A tyrosine on one of the target's helices is the landmark of this site: in the starting model, leucine, arginine and glutamate side chains from the binder all gather around its ring. The target is a DUF4030 domain-containing protein from Bacillales, possibly just one domain of it, and the binder is an 84-residue minibinder.

Target sequence: MKQSFDDELNNSFEKLKQNLHMKAEYHGKLRKSILLESKKTVEKKLSSKKIWLSVAATLLLLVGSSPLYSPTMASLAAKILPLQIPVGNSSTVDSLHSKIMEILEQSGYEASSVGTRPNPYTIEIVLMKGADSLVSMKKVLVPQLEQLLYDQGTDQYRLNITLFEGSEELPERHRKLGTLMDEVDVVISSAFLKYGYSDLAQHATYGIKEGFFSNVLEIDIPDHVKEAEAIQKFVIEAIDEDSLDIKEVKVHYYNAKHRSQDNRWAYIVSDIHAALAGKSIYNVTGISYKVKGGVTNVWIKTALPEYPDKQIISDIETALQTYLATKEIKETIQSDHYKIQLINEDETHLLQVSNIPGE

Starting binder: MKKVKILLVDENGERNEVEYDLSGSTGPRIEEIYKDDRVLIIITYTDEDDGEQYVPLFKFKRESLEGIITEDEDGNLTFTYFFR

Co-folded model of the target and the binder:
């Protein structure tokens, strides 16, 4: 949780006790969830594609004079991506995120989250408040984190470590929304149960879009559910009968197989990004993916030149092929069709790894 | 921010996700609101005509929240993983 903290709101949700050691703001103020807090005002003229990219963060660049860091060593490291365990298992020892979590655990500090973002490549760690000050925690953690990154060949990064600033107050509207969602949760569960979908009754996803004049309930229903219209009607009737503050019920249909594919590839794409980002020889600027028509497309974006060193391209190709051939990753991919493309800023295709015949 | 994906893992280890398309919105931010053993995710964004809008995506067990992936307007991904 980060950062929605303005309105005086009931602590009944989280009871102040739960946040007892987080109530004291440090002098630096709150900044939250990584999820950025509204600058309620900032947005005045963010017109022209203003990407909020902070340039000011402290970068630790490895001194290039170290004899242990060489292009050959970096190339070897790039050929061996960490072995990943599907996210359903707790940490994988080989992933960057799990290694960071291990350092945090061994130091005795609790963390809320660990994340990465591009442009510039930033590793963000949100710590829970404890007995030590943030400054003291950084003194313990930063050398270990920088050593980990150095050992992994990651030499171009920002390391941002902040404290979790949970909200102790919810605006009245958030309390009302929470109550409404409790009531809607019962309605949706009952609808799915009535038509024999007990697993969806427990795990269905939905959201309430709060508009200026009305609330809209949006329900995700897999396209194999034949009774979707009847379920929607049941929900509408129950909402009316209980006088819930919902004016419209929309259904979003999805292909369950493709959504499962999208979910599994989210972890694979995260692994690929963690293995390549922040390494100056690869110059990765971002990663994206999209599952469409049963095909996973992945784009690894770089600032490499149009005619990059062929050894760099070959090393990346080998690393990707080695990673994709590992047992756990093959099990995660199953029979998915995919295309992984390495591109530069001019959108030149530098490399493609695909399992689609003829492509 | 153009898209948000929330990664979930249930008590049986089954994975699921929720996705929300924010294309065209400005200034979206995500708030996690914790109550007891549950978390409520709220996405706030600015609509040029209607001001701030809220999309509470879902409410689920806190231990089920594994990660949040966001996609910016250029399609670049940000990955956040939660302890638990």
């Amino acid at each position: 949780m980060k950062q929605s903290f303005d309105d005086e709101l009931n602590n009944s949700f989280e009871k102040l006790k739960q946040n007892l050691h987080m109530k004291a703001e440090y002098h630096g103020k709150l900044r939250k969830s990584i999820l950025l807090e509204s600058k309620k005002t900032v947005e005045k003229k963010l017109s022209s594609k203003k990407i909020w990219l902070s340039v000011a963060a402290t970068l630790l660049l490895l001194v290039g004079s170290s004899p242990l860091y060489s292009p050959t060593m970096a190339s070897l490291a790039a050929k061996i991506l960490p072995l990943q365990i599907p996210v359903g298992n707790s940490s994988t020892v080989d992933s960057l995120h799990s290694k960071i979590m291990e350092i945090l655990e061994q130091s005795g500090y609790e963390a809320s989250s660990v994340g990465t973002r591009p442009n510039p490549y930033t590793i963000e760690i949100v710590l829970m408040k404890g007995a030590d000050s943030l400054v003291s925690m950084k003194k313990v953690l930063v050398p270990q984190l920088e050593q980990l990154l150095y050992d992994q060949g990651t030499d171009q990064y920002r390391l941002n470590i902040t404290l979790f600033e949970g909200s102790e107050e919810l605006p009245e509207r958030h309390r009302k929304l929470g109550t409404l969602m409790d009531e809607v949760d019962v309605v949706i569960s009952s609808a799915f149960l009535k038509y024999g979908y007990s697993d969806l009754a427990q795990h269905a996803t939905y959201g309430i879009k709060e508009g200026f004049f009305s609330n809209v309930l949006e329900i995700d229903i897999p396209d194999h559910v034949k009774e979707a219209e009847a379920i929607q009607k049941f929900v509408i009737e129950a909402i009316d009968e209980d006088s819930l503050d919902i004016k419209e019920v929309k259904v979003h249909y999805y292909n369950a197989k493709h959504r499962s594919q999208d979910n599994r590839w989210a972890y694979i794409v995260s692994d690929i990004h963690a293995a390549l980002a922040g390494k100056s020889i690869y110059n990765v600027t971002g990663i994206s993916y999209k599952v469409k028509g049963g095909v996973t497309n992945v784009w690894i974006k770089t600032a490499l030149p149009e005619y990059p060193d062929k050894q760099i391209i070959s090393d990346i190709e080998t690393a990707l092929q080695t990673y994709l051939a590992t047992k756990e990753i093959k099990e995660t991919i199953q029979s998915d069709h995919y295309k992984i493309q390495l591109i530069n800023e001019d959108e030149t295709h530098l490399l493609q790894v695909s399992n689609i015949p003829g492509e | 921010m153009k898209k948000v994906k929330i990664l979930l893992v249930d008590e049986n280890g089954e994975r699921n996700e929720v996705e929300y398309d924010l294309s065209g919105s400005t200034g979206p931010r995500i708030e996690e609101i914790y109550k007891d053993d549950r978390v409520l995710i709220i996405i706030t964004y600015t609509d040029e005509d209607d001001g701030e809008q809220y999309v509470p995506l879902f409410k689920f067990k806190r231990e089920s929240l594994e990660g949040i992936i966001t996609e910016d307007e250029d399609g670049n991904l940000t990955f956040t993983y939660f302890f638990r």

Every structure here is a model, and every effect on binding comes from a calculation on the interface, not from an experiment. Residues numbered above 84 belong to the target, and lower numbers belong to the binder unless I say otherwise.

The landmark tyrosine is Y267, and the binder's first two strands lie across it and the neighbouring R259, D262 and N263. The fifth strand pairs with the target strand running from G207 to E210, beside the helix carrying H174, L177 and M181. The last strand makes backbone hydrogen bonds to S112, V114, T116 and I287. Each step is compared with the incumbent, the best design up to that point.

## Step 1: N16T and Y34F

With N16T and Y34F together, predicted affinity rises. Position 16, on the second strand, hydrogen-bonds to N263 through its backbone both before and after. Position 34, on the third strand, goes from no steady contact to a light brush with S167 and E168. The binder also resettles, bringing L7 against N263 and A266 while I33 leaves H174. Threonine generally suits a strand better than asparagine, which may help, but neither substitution can claim the gain alone. Both are carried forward.

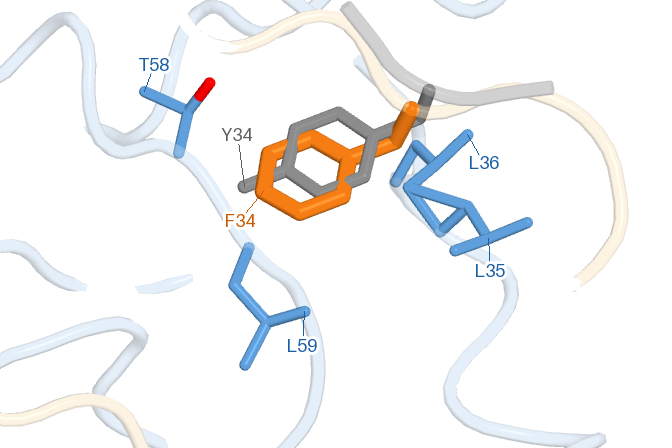
Y34F near target L35, L36, T58 and L59, with the old binder laid onto the new pose, the old side chain gray, the new one orange and the target's residues blue. These views use one predicted model apiece and draw its polar contacts as dashes; some don't hold up in repeat predictions, and the text doesn't count them.

## Step 2: V4I and I33Y

The pair V4I and I33Y leaves the prediction essentially level. Position 4, on the first strand, has no steady target contact as either residue. On the third strand, I33 rests against L170 and P171, and tyrosine extends that reach to E169 and H174. This loop seems to have room for a ring, although the wider contact brings the pair no net benefit. The incumbent stays.

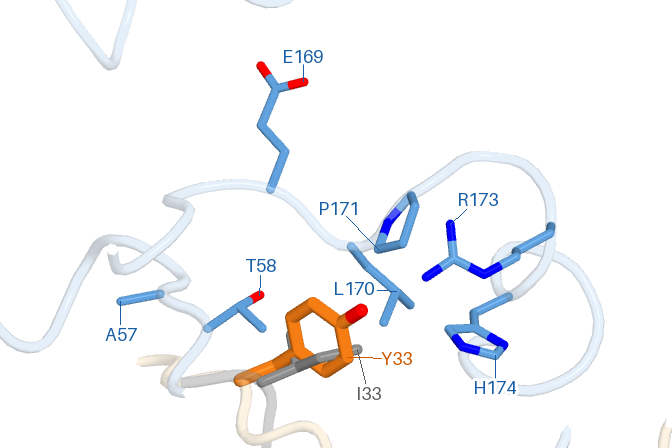
I33Y with target E169, L170, P171, R173 and H174.

## Step 3: R15L

On its own, R15L is predicted to destabilize the complex severely. R15, on the second strand, lies against N263 and hydrogen-bonds to it. Leucine still touches N263 and also meets Y267, but its side chain cannot form that bond. As the binder moves, E11 loses its hydrogen bond to H203 too. I infer that arginine's long, polar side chain helps seat this edge in a way that hydrophobic contact cannot replace. R15 is kept.

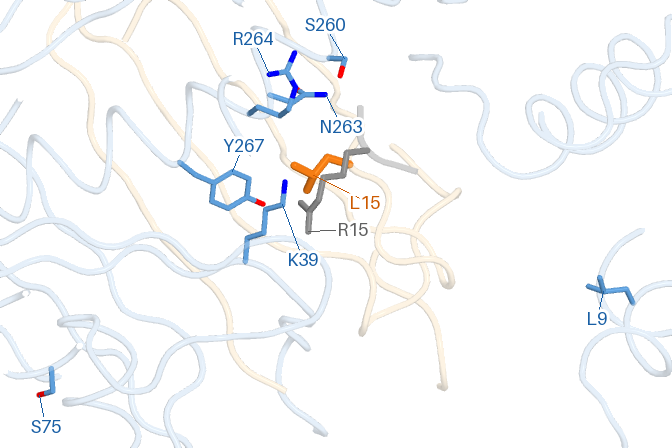
R15L with target S260, N263, R264 and Y267.

## Step 4: I30R and F82M

Combining I30R with F82M puts the design far behind in the prediction. In the incumbent, I30 on the third strand has no steady target contact, while F82 on the last strand lies against S113. The variant cannot be placed on the target with confidence, so there are no new contacts to interpret. Arginine might disturb the binder's own fold, or methionine might support the last strand less well, but both are guesses. Neither is adopted.

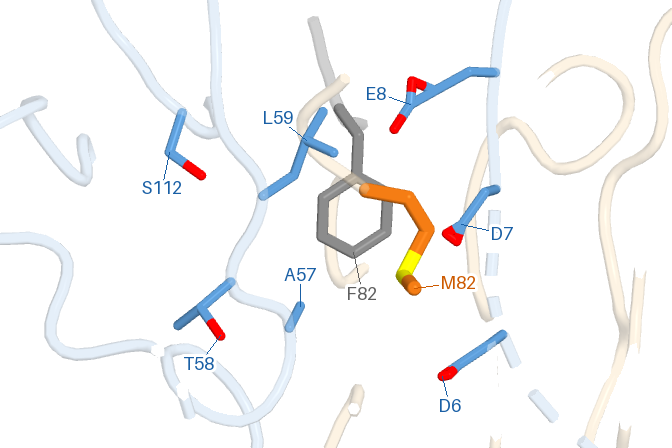
F82M near target S112, A57, T58 and L59, with the variant laid onto the earlier design's pose.

## Step 5: V55T

The single substitution V55T is predicted to stabilize the complex. Valine, on the fifth strand, leans against K209, whereas threonine makes a main-chain hydrogen bond with E210. Its neighbours adjust, with Y54 now meeting K209 and G211 and P56 meeting K209, although L40 leaves M181. Threonine keeps valine's strand-friendly branching while adding polarity beside charged residues. Since the new bond is between backbones, the benefit probably lies in how the strand sits. This becomes the incumbent.

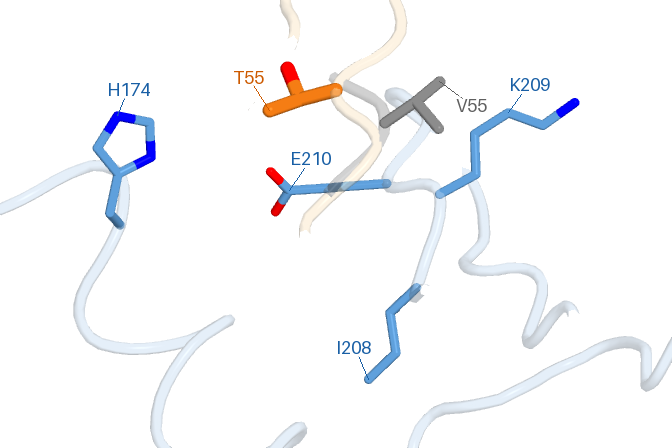
V55T with target H174, I208, K209 and E210.

## Step 6: R15D and E17W

A design carrying R15D and E17W is expected to be a much weaker binder. Both sit on the second strand. Aspartate retains a hydrogen bond to N263 but loses the one arginine now makes to Y267. Tryptophan keeps the backbone bond and contact with R259 but lets go of D262, and K5 and L7 lose contact with D262 and N263 respectively. Removing E17's like-charge clash with D262 is evidently no rescue. The blame cannot be divided, though the result fits the idea that position 15 needs reach as well as polarity. Both are dropped.

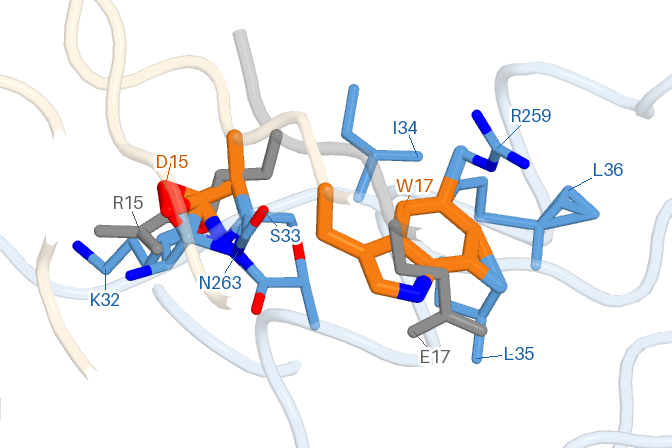
R15D and E17W with target R259 and N263.

## Step 7: Y54L and R84N

Predicted affinity falls with Y54L and R84N. On the fifth strand, the Y54 ring lies against K209 and G211, whereas leucine only grazes that stretch, and P56 loses K209 as well. At the binder's C terminus, R84 touches M128 and the shorter asparagine makes no steady contact. Each substitution gives up some contact surface, so either could be responsible. The incumbent stands.

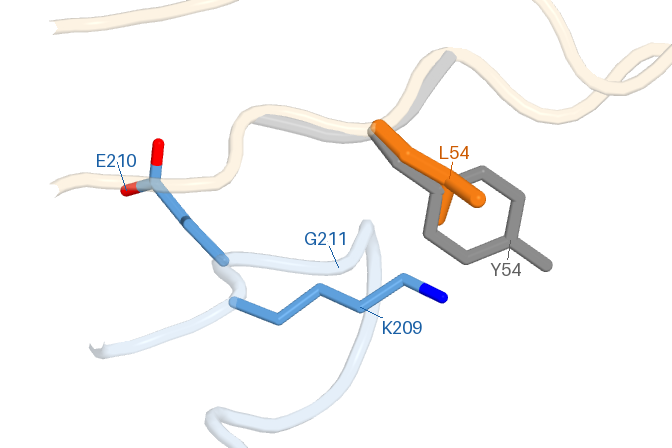
Y54L with target K209, E210 and G211.

## Step 8: E11L and E31Y

With E11L and E31Y, the design ranks far lower. E11, in the loop between the first two strands, hydrogen-bonds to H203, and E31 on the third strand skims H174. Neither replacement finds a steady partner. L7 and L8 also lose their hold on N263. The missing bond to H203 is a plausible cause, but the pair also removes negative charge at both sites, and the effects are not separated. The glutamates stay.

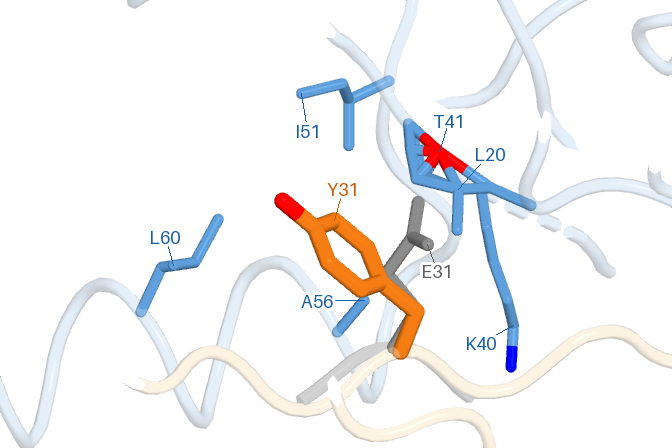
E31Y near target K40, T41, I51 and A56, with the old binder laid onto the new pose.

## Step 9: P56K and F58Y

The variant with P56K and F58Y comes out ahead in the prediction. On the fifth strand, proline touches only K209, while lysine runs along G207, I208 and K209 and forms a salt bridge with E218. Replacing proline also restores a backbone NH, which generally suits a strand. Position 58 lies against Y206 and G207 with either ring. Elsewhere, E17 gains a salt bridge with R259 and L7 meets Y267, while R15 loses its bond to Y267. The contacts point toward the lysine, but it is not tested alone. Both enter the incumbent.

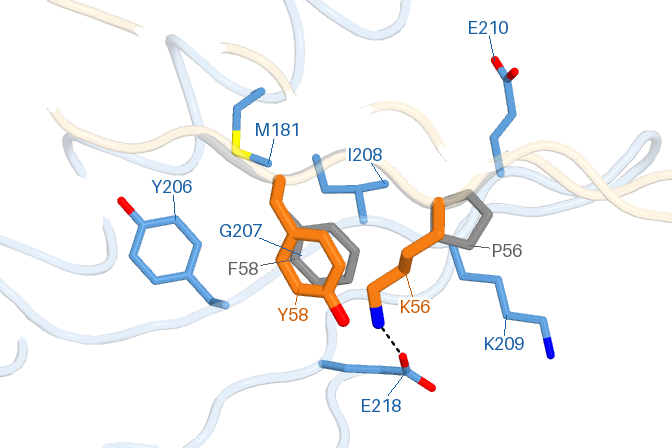
P56K and F58Y with target Y206, G207, I208, K209 and E218.

## Step 10: E32Y and R62F

Introducing E32Y and R62F makes no appreciable difference to predicted affinity. Neither original residue has a steady target contact. The tyrosine, on the third strand, reaches the target's L62, while the phenylalanine, in a binder loop, finds no partner. E31 gains a hydrogen bond to H174, but T55 leaves H174 and Y81 leaves H97, so gains and losses may cancel. The incumbent is unchanged.

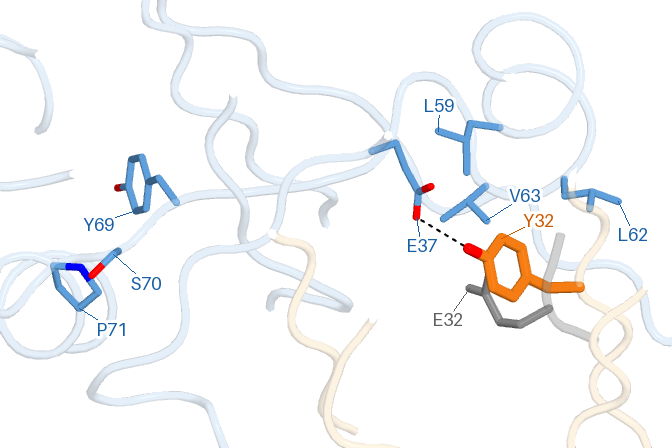
E32Y with target L59, L62, V63 and Y69.

## Step 11: E17S and T55P

Together, E17S and T55P lower predicted affinity sharply. Serine keeps the second strand's backbone bond to R259 but gives up the salt bridge and the close contacts with R259 and D262. Proline retains position 55's contacts with H174 and L177 and its main-chain bond with E210, and it rests against E210 too. E31 meanwhile loses a salt bridge with R173. The clearest local loss is at position 17, though proline could also strain the fifth strand. Neither is carried forward.

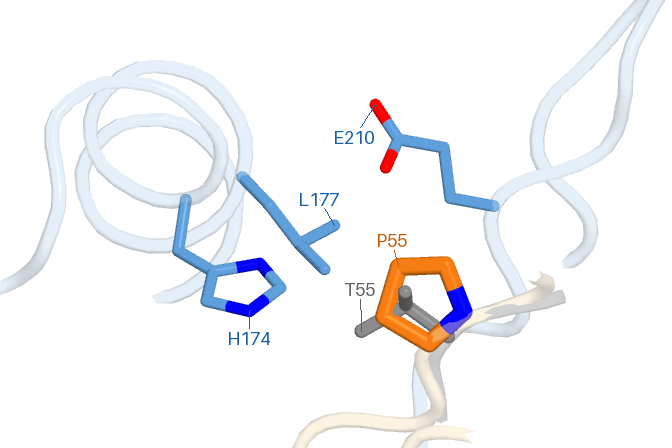
T55P with target H174, L177 and E210.

## Step 12: F34Y and Q53K

The design with F34Y and Q53K ranks about level with the incumbent. Position 34 only brushes S167 and E168 with either ring. Position 53, on the fifth strand, remains at the fringe of E210, G211 and F212, and lysine forms no salt bridge there. Restoring the original tyrosine at no net cost hints that Y34F matters little in step 1, although Q53K clouds the comparison. The incumbent is retained.

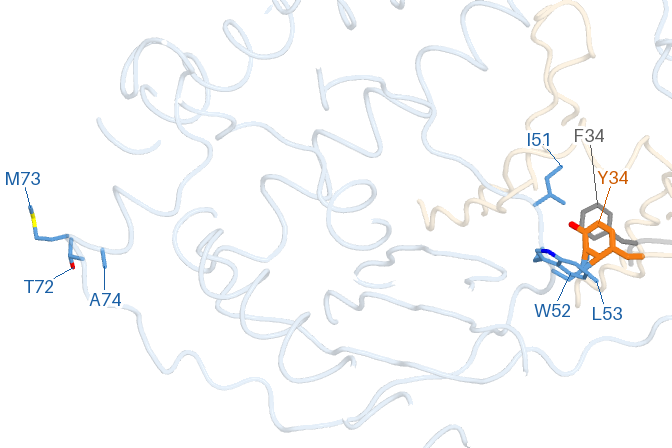
F34Y near target I51, W52, L53, T72 and M73.

## Step 13: D74N and F79Y

Predicted affinity holds roughly steady with D74N and F79Y. Position 74, in a loop, bonds to K301 through the backbone, which asparagine does equally well. On the last strand, position 79 keeps its main-chain bond with T116 and its contact with S270, but the ring trades V269 and I287 for A266. The added hydroxyl may be steering it away from those hydrophobic side chains. Neither substitution is kept.

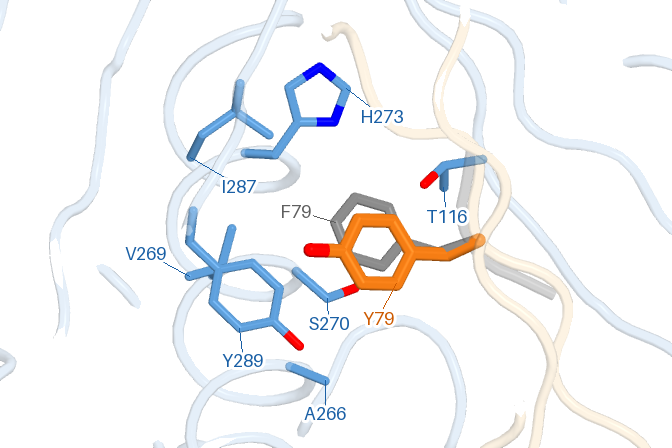
F79Y with target T116, A266, V269, S270 and I287.

## Step 14: K5F and I33N

The combination of K5F and I33N is predicted to destabilize the complex greatly. K5, on the first strand, forms a salt bridge with D262 and a hydrogen bond to Y289. Phenylalanine can make neither and only grazes D262. I33 spans the loop from E168 to P171, while asparagine touches just L170. L7, L8 and R15 all lose interactions with N263 as well. Each substitution looks poorly matched to its surroundings, and their shares are unknown. Both are discarded.

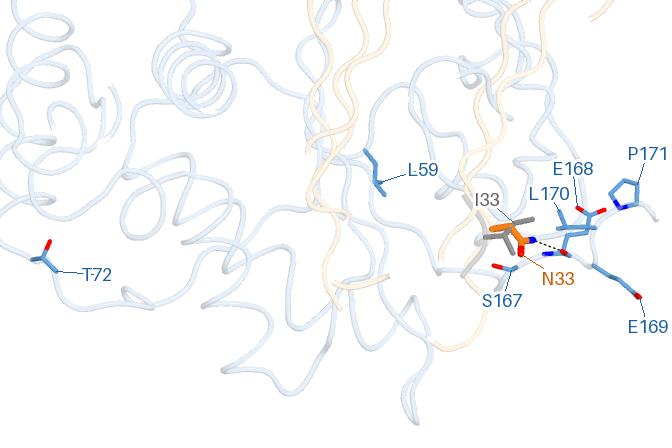
I33N with target E168, E169, L170 and P171.

## The final design

The best design overall is the one from step 9, carrying N16T, Y34F, V55T, P56K and F58Y. It is expected to be a much stronger binder than the starting design, and its interface is modelled with confidence.

Final binder: MKKVKILLVDENGERTEVEYDLSGSTGPRIEEIFKDDRVLIIITYTDEDDGEQYTKLYKFKRESLEGIITEDEDGNLTFTYFFR

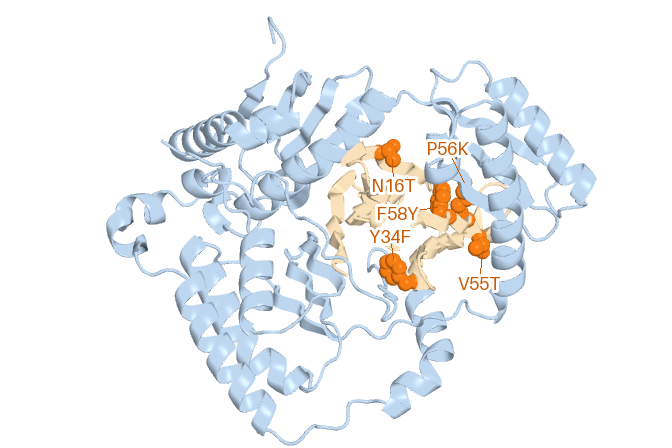
The whole final complex, with the target pale blue, the binder pale orange and the side chains that differ from the start as orange spheres.

## What this target wants

Along the target strand from Y206 to E210, the predictions favor backbone pairing through binder positions 55 and 57, with threonine at 55. The preferred design flanks it with an aromatic ring at 54, a lysine at 56 reaching E218 and another ring at 58. L57 covers L177 and M181, and K59 pairs with D182 and D185.

Around Y267, the predictions favor hydrophobic contact from L7 surrounded by long, charged side chains: K5 for D262 and Y289, R15 for N263, E17 for R259 and E11 for H203. Only R15 is tested alone, so the case for the others rests on contacts and paired substitutions.

The last strand supplies further backbone pairing, with L77, F79, Y81 and F83 lying against the target, though it is only lightly explored. Position 33 appears to suit a bulky, largely hydrophobic side chain against L170 and P171.

The predictions argue chiefly against replacing the charged residues of the first two strands and their loop with hydrophobic or short ones. They also suggest caution with proline in the fifth strand, and show no net reward for the extra aromatic bulk tried at the margins.